The target was the HTH-type transcriptional regulator CynR from Silicimonas sp., possibly a single domain of it, with the sequence: MNPLTMKHLRYFEALARLGHFGRAAEDCAITQPALSMQIRELEEIVGAPLVERAARQIRLTALGEDFAARARDPARGRRAG

The starting binder was a 117-residue nanobody with the sequence: EVQLVESGGGLVQPGGSLRLSCVGSGRSIGDYYMGWYRQAPGQEPEFLARILLPDLSLYADSVKGRFTISRDLAKSTVYLQMDYLKPEDTAVYYCNAIAKYPPGNAWGQGTQVTVSS

Predicted complex (target, then binder):
């Protein structure tokens, strides 16, 4: 498991905004399997699901909706590490 | 190998408040994504909160607005402030540490919270 990165935030935000793995992957200029892997890593870091996998269409969990909103905050990327 | 010990559980009336503490030892809790779960009898464990970054914490919808996760690195302690408690919050509360690298989870032994009039 990799540490939380700005890629995790950017990719999840795109998924939340576009509502489709394929469109989000295209928007992020990566493959759909790569996007899916990054989302799974993010869920392991959080320790809870962010995406409802059982639905026929992608749906975010309530936690996923909240995370997407917070992932849009550009001030978060300013933190000195 | 962080070792986690929870405390602060107990019996509280509905509408009351309680603060749980989780002390980490062996390794800095700063090397982990610190969080809280709970489990009521006969139920699956429920995610409650996780600190991802100093200014980014996530909460389950069931506790958002009522519970607050925080940490004090100098005391090697993670807290869960619980306000407006309800009987449905009755459970064993577990502190959890998810390692940034290498992969792994550490769990405390749990602390019982009972909300009853």
């Amino acid at each position: 498991m990799n540490p939380l990165t700005m890629k995790h935030l950017r990719y999840f935000e795109a998924l939340a905004r576009l509502g489709h793995f394929g469109r989000a992957a295209e928007d992020c200029a990566i493959t759909q399997p790569a996007l899916s892997m990054q989302i799974r890593e993010l869920e392991e870091i959080v320790g809870a699901p962010l995406v409802e996998r059982a639905a026929r269409q992608i749906r975010l969990t309530a936690l996923g909706e909240d995370f997407a909103a917070r992932a849009r905050d550009p001030a978060r990327g300013r933190r000195a590490g | 190998e962080v070792q986690l010990v929870e405390s602060g559980g107990g019996l509280v009336q509905p509408g009351g408040s309680l603060r749980l503490s989780c002390v980490g030892s062996g390794r800095s809790i700063g090397d982990y994504y610190m969080g809280w779960y709970r489990q009521a009898p006969g139920q699956e464990p429920e995610f409650l909160a996780r600190i991802l970054l100093p200014d980014l914490s996530l909460y389950a919808d069931s506790v958002k607005g009522r519970f607050t996760i925080s940490r004090d690195l100098a005391k090697s302690t993670v807290y869960l402030q619980m306000d407006y408690l309800k009987p449905e919050d009755t459970a064993v509360y577990y502190c959890n540490a998810i390692a940034k690298y290498p992969p792994g989870n550490a769990w405390g032994q749990g602390t019982q919270v009972t909300v009853s009039s």

The site comprised the target's N-terminus (Met1 to Leu4), a stretch from Glu44 to Leu50, and a helical face from Ala62 to Arg70. The nanobody initially met it through Tyr33 of CDR1, much of CDR2, Ile98 of CDR3 and several framework residues. Numbering runs sequentially along each chain and follows no antibody scheme. All structures and binding outcomes described here were predicted by computation, and none was measured.

The predicted effect of L52T+L56F+I98A, the first trial, was much weaker binding than that of the starting design. Binder Leu52 had rested against target Ile45, Val46 and Phe67, Leu56 against Arg70 and Arg76, and Ile98 against Met1. The variant could not be placed reliably on the target. Threonine and alanine both remove nonpolar surface, which may have mattered, but this trial could not separate the three changes. The starting design was retained.

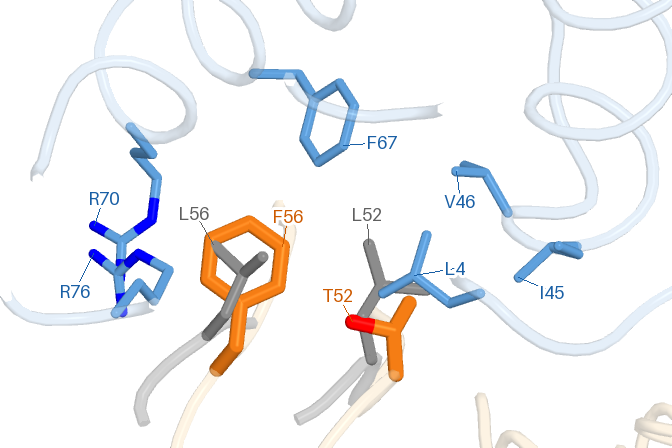
L56F and L52T overlaid on the earlier pose near target Ile45, Val46, Phe67 and Arg70, with old side chains gray, new ones orange and target residues blue. These views use one predicted model apiece and draw its polar contacts as dashes; the text goes by what most predictions agree on, which may be fewer bonds.

With L56F alone in place, the target was predicted to be engaged better than by the starting design. This CDR2 side chain kept its contact with target Arg70 and exchanged Arg76 for Phe67, while binder Leu58 reached Asp66 and Leu52 lost Ile45. A phenyl ring can lie against both another ring and the long arginine side chain, which plausibly explained the gain. The first trial's setback therefore seemed to involve L52T, I98A or both. L56F was carried forward.

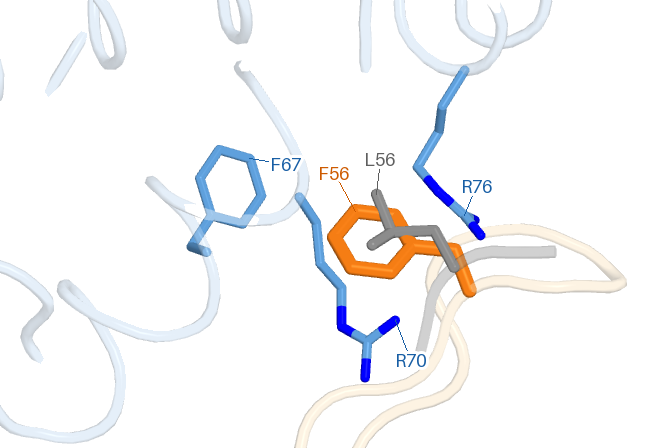
L56F beside target Phe67, Arg70 and Arg76.

The prediction for F56Y was that binding went down relative to the best design so far. Tyrosine touched the same target residues, Phe67 and Arg70, so the contacts did not explain the loss. Its hydroxyl may have been costly to shield from water without a hydrogen-bond partner. Phe56 stayed.

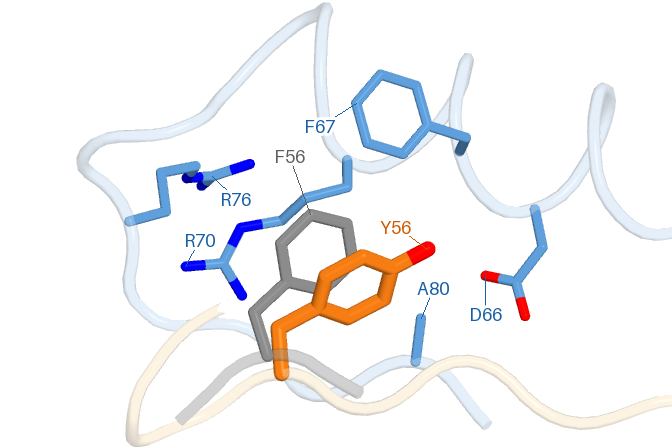
F56Y among target Asp66, Phe67, Arg70 and Arg76.

F56K was evaluated next, and its computed effect on binding was strongly unfavorable. No dependable complex emerged. Lysine removed the ring that had lain against target Phe67 and would have brought a positive charge close to Arg70, and either could have contributed. The change was discarded.

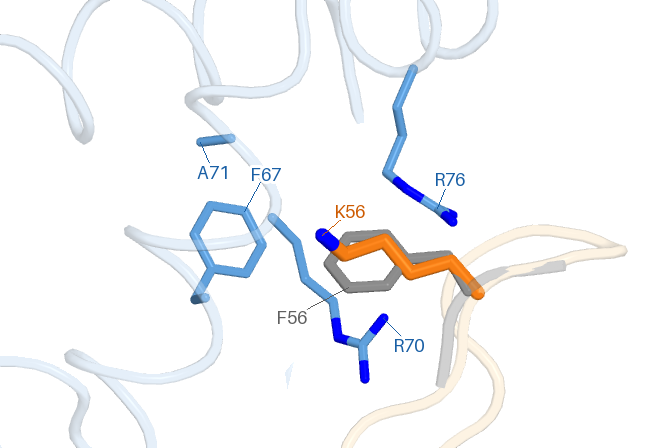
F56K overlaid on the earlier pose near target Phe67, Arg70 and Arg76.

Versus the best design so far, the Y33H variant was predicted to be about an equally good binder. In CDR1, Tyr33 had hydrogen-bonded to the backbone of target Leu4 and leaned on Leu4 and Ile45. Histidine bonded to Asn2 instead and touched Asn2, Pro3 and Ile45, while the contacts of binder Leu52 and Leu53 shifted. One set of interactions apparently compensated for the other, and Tyr33 was kept.

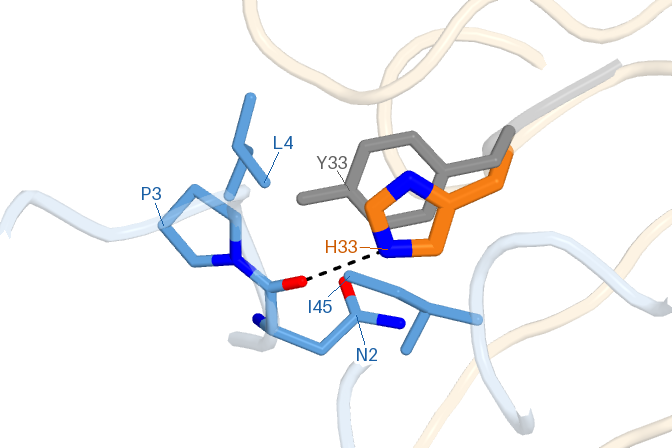
Y33H with target Asn2, Pro3, Leu4 and Ile45.

One would expect the K100D variant to bind more weakly than the best design so far. Lys100 of CDR3 had only grazed the target's first three residues, whereas aspartate settled against Met1 and Pro3, and the backbone of binder Ser57 gained a hydrogen bond to Arg70. These added contacts did not account for the decline, although a carboxylate may be poorly suited to such nonpolar neighbors. Lys100 remained.

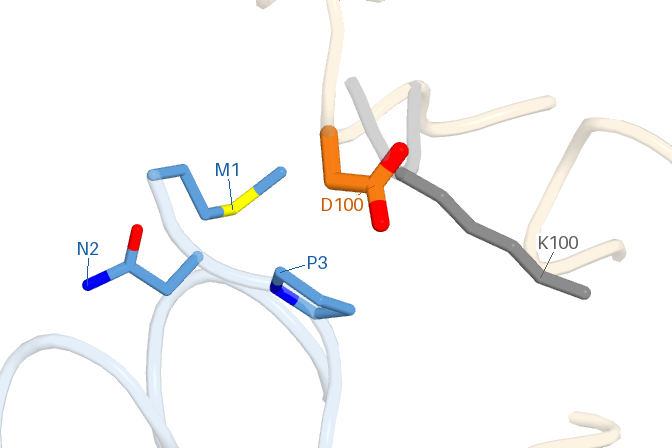
K100D next to target Met1, Asn2 and Pro3.

The predicted effect of L53M+Y59V+I98K was stronger binding. In CDR2, Leu53 had touched only target Leu4, while the longer, flexible methionine also reached Leu9 and Arg70. In CDR3, Lys98 preserved the contact with Met1 and added a hydrogen bond to the backbone of Glu44. Position 59 stayed at the margin of Leu63 and Asp66. Either extended side chain could have helped, but neither was tested alone. All three changes entered the best design so far.

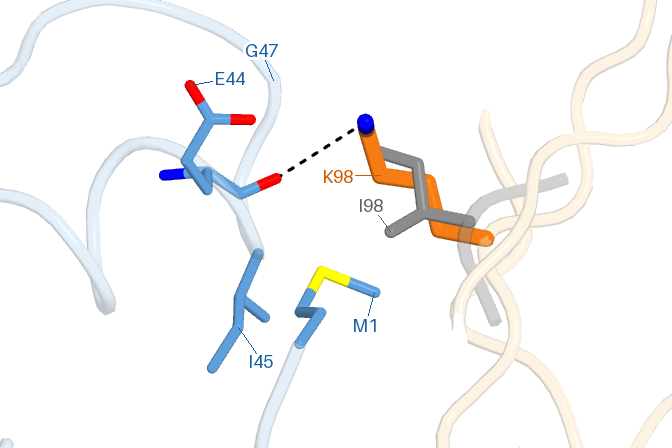
I98K near target Met1, Glu44, Ile45 and Gly47.

With Y33F in place, the modelled engagement of the target was about as good as before. Phenylalanine lay against target Pro3, Leu4 and Ile45 but could not form the hydrogen bond to the Leu4 backbone, and binder Lys98 also lost its bond to Glu44. Together with the histidine result, this suggested that position 33 accepted several rings and that neither bond was essential. The change was not adopted.

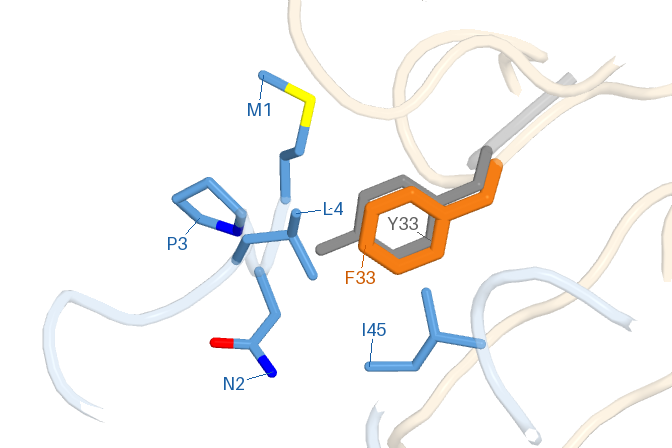
Y33F against target Pro3, Leu4 and Ile45.

For the reversion F56L, predicted binding was down. Leucine gave up target Phe67 and returned to Arg70 and Arg76, while binder Leu58 exchanged Asp66 for Leu63 and Tyr33 picked up Met1. This mirrored the second trial and supported the inference that phenylalanine fitted the space between Phe67 and Arg70 better. Phe56 was retained.

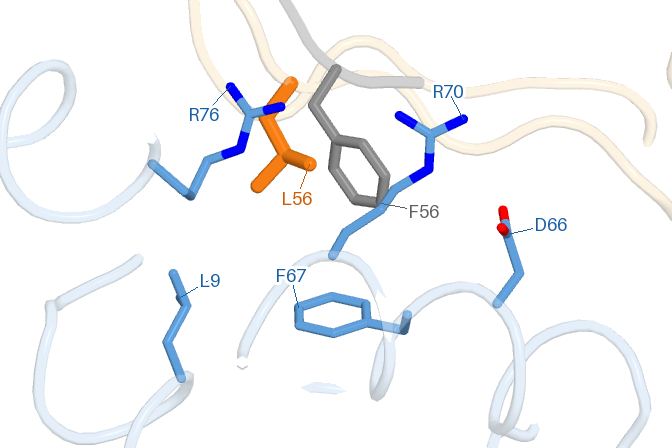
F56L near target Phe67, Arg70 and Arg76.

When R50L+K98Y+A99G was evaluated, the prediction for binding was markedly unfavorable. The variant had no credible placement on the target. Arg50 of CDR2 had lain against target Val46 and hydrogen-bonded to its backbone, a bond that a leucine side chain cannot make. Tyrosine replaced the lysine that reached Glu44, and glycine may have loosened CDR3 where Ala99 had brushed Met1. The cause could not be narrowed further, and none was kept.

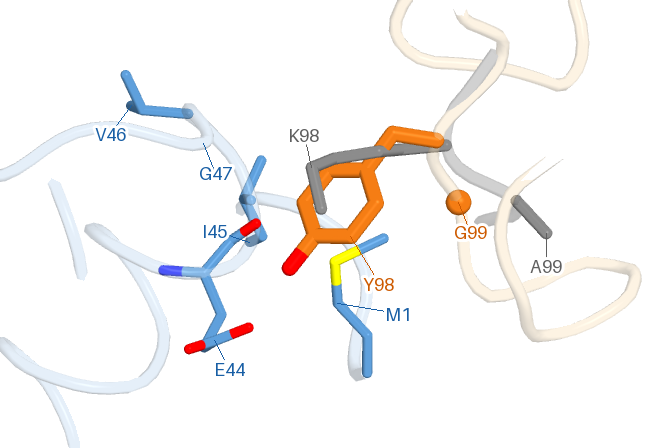
K98Y and A99G overlaid on the earlier pose near target Met1, Glu44 and Val46.

Versus the best design so far, the M53W+L58N+K100V variant was computed to be a far weaker binder. Its binding mode was uncertain. Tryptophan may have been too bulky for the space Met53 occupied by target Leu4, Leu9 and Arg70, and asparagine put a polar amide where Leu58 had met Val46, Asp66 and Phe67. Lys100 had made little contact. These explanations remained conjectural, and the set was rejected.

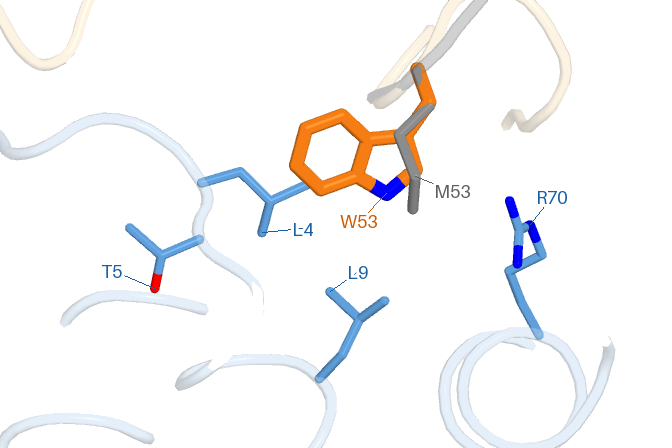
M53W overlaid on the earlier pose near target Leu4, Leu9 and Arg70.

One would expect the L58K+K98R+P103D variant to bind much more weakly. Again, no trustworthy complex was obtained. Although target Asp66 offered a possible partner, Lys58 would also have carried a charge toward the nonpolar Val46 and Phe67. Arginine conserved the charge at position 98, and Pro103 had scarcely reached Met1, so L58K was a plausible but unproven cause. The best design so far stood.

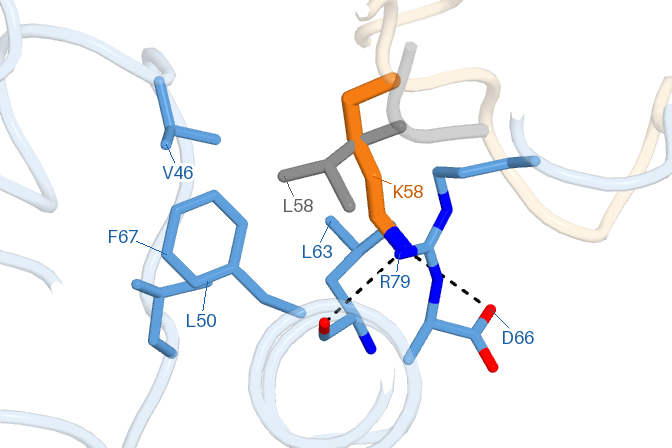
L58K among target Val46, Leu63, Asp66 and Phe67.

The expected effect of M53G+F56L+K98I was a large loss of binding. Glycine had no stable contact where Met53 had reached target Leu4, Leu9 and Arg70. Leu56 held only Arg70, and Ile98 kept Met1 but could not bond to Glu44. Because F56L alone had been less damaging, the changes at 53, 98 or both presumably added to the cost. None was carried forward.

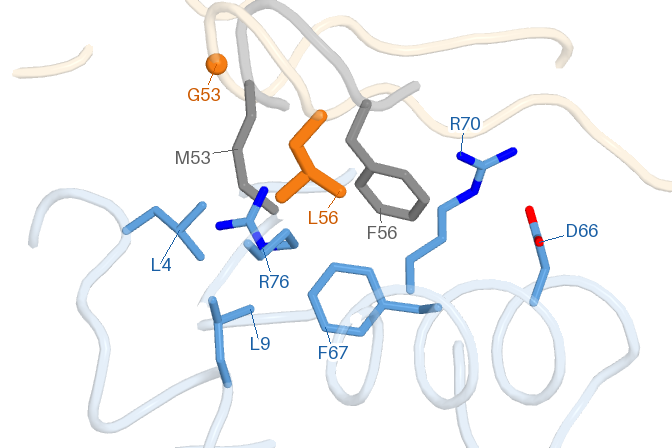
F56L and M53G near target Leu4, Leu9, Phe67 and Arg70.

With R50N+D55F+K98D in place, the target was predicted to be engaged far worse. The variant found no convincing position. Asparagine may have been too short to replace Arg50 at the backbone of target Val46, phenylalanine could not sustain the salt bridge from binder Asp55 to Arg70, and Asp98 would have brought a negative charge toward Glu44. With three polar interactions disturbed together, no single change could be blamed, and all were dropped.

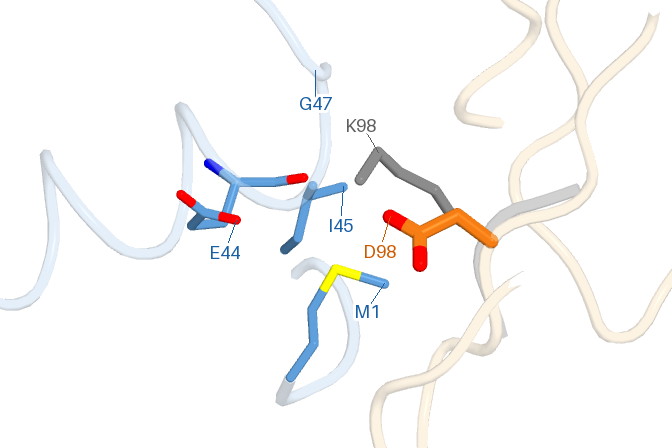
K98D overlaid on the earlier pose near target Met1 and Glu44.

The computed verdict on L52F+L58G+P103N was that binding fell sharply. Phe52 kept the contacts with target Val46 and Phe67, but Gly58 lost Val46, Asp66 and Phe67 and merely skimmed Leu63. Elsewhere, binder Tyr33, Phe47 and Met53 lost Leu4, Val46 and Leu9, respectively. A new hydrogen bond from Asn103 to the Met1 backbone and a contact between binder Tyr101 and Pro3 did not compensate. Removing the Leu58 side chain was the most visible loss, though crowding by Phe52 was also possible. The variant was set aside.

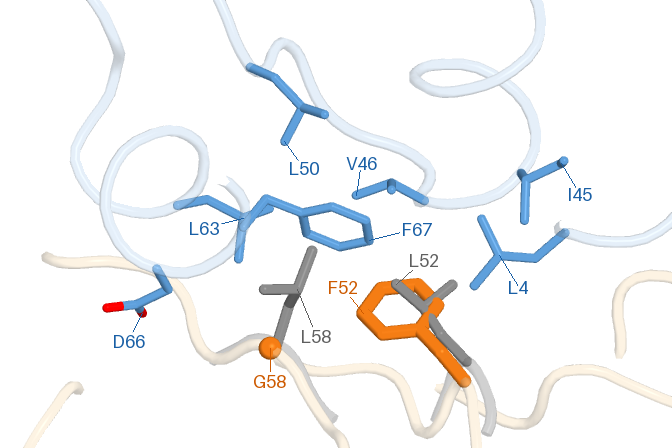
L52F and L58G around target Val46, Leu63, Asp66 and Phe67.

L52W was evaluated on its own, and the predicted effect on binding was highly unfavorable. Leucine had sat against target Val46 and Phe67, whereas the tryptophan variant could not be positioned with confidence. The large indole probably did not fit at the center of the interface, suggesting that size mattered here as well as hydrophobicity. Leu52 stayed.

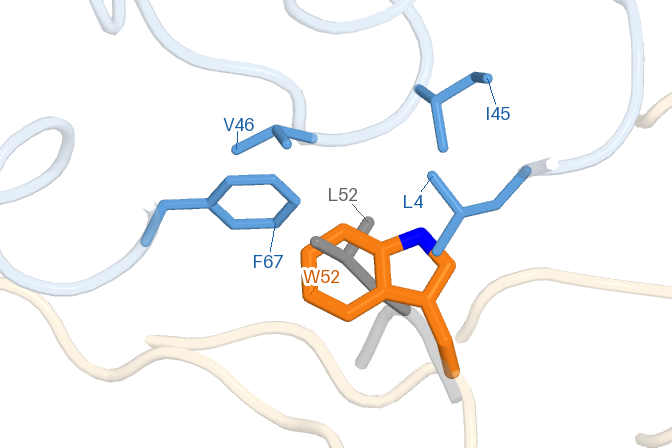
L52W near target Leu4, Ile45, Val46 and Phe67.

Versus the best design so far, the P102R variant was predicted to be the stronger binder. Neither proline nor arginine at this CDR3 position made lasting contact with the target, but the neighboring Tyr101 now lay against target Pro3. Releasing the backbone constraint of proline may have let the loop settle differently, so any benefit appeared to be indirect. The change was accepted.

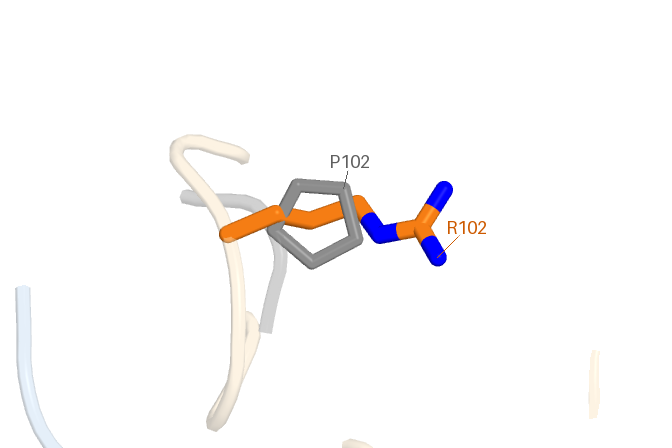
P102R, with no target residue close enough to be drawn.

The best design overall carried L53M+L56F+Y59V+I98K+P102R. It had a confidently modelled interface and was predicted to bind far better than the starting nanobody. Its sequence was: EVQLVESGGGLVQPGGSLRLSCVGSGRSIGDYYMGWYRQAPGQEPEFLARILMPDFSLVADSVKGRFTISRDLAKSTVYLQMDYLKPEDTAVYYCNAKAKYRPGNAWGQGTQVTVSS

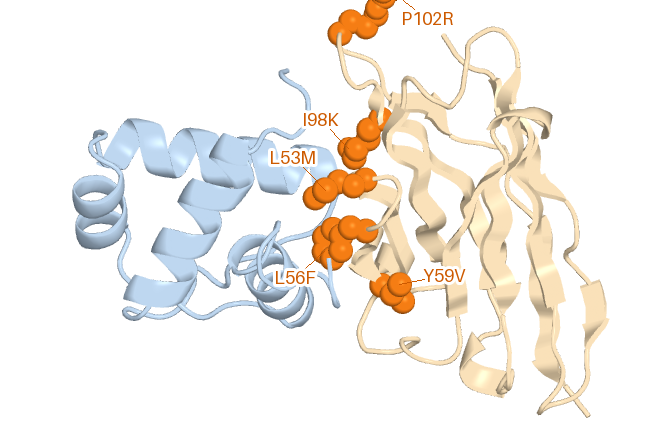
The final complex, with the target pale blue, the binder pale orange and the side chains that differ from the start as orange spheres.

Taken together, the predictions favored a closely fitted nonpolar core over target Val46 and Phe67, supplied by binder Leu52, Phe56 and Leu58 and flanked by framework Phe47. The clearest preference was for phenylalanine at 56, over leucine, tyrosine and especially lysine. They also favored leucine at 52 and 58, although 58 was only varied alongside other positions. Toward the target's N-terminus, position 33 tolerated tyrosine, phenylalanine or histidine, Met53 reached Leu4 and Leu9, and Arg102 was preferred to proline, perhaps by letting Tyr101 meet Pro3.

Around this core, the favored design hydrogen-bonded to the target backbone from Glu44 to Gly47 through Lys98, Arg50 and Tyr37. It also paired binder Asp55 with target Arg70 and Arg78, and binder Lys64 with Asp66, though these polar residues were never changed singly. The predictions argued against tryptophan at 52 and aspartate at 100 and, less directly, against polar or charged residues at 58, glycine at 53 or 58, tryptophan at 53 and the replacement of Arg50.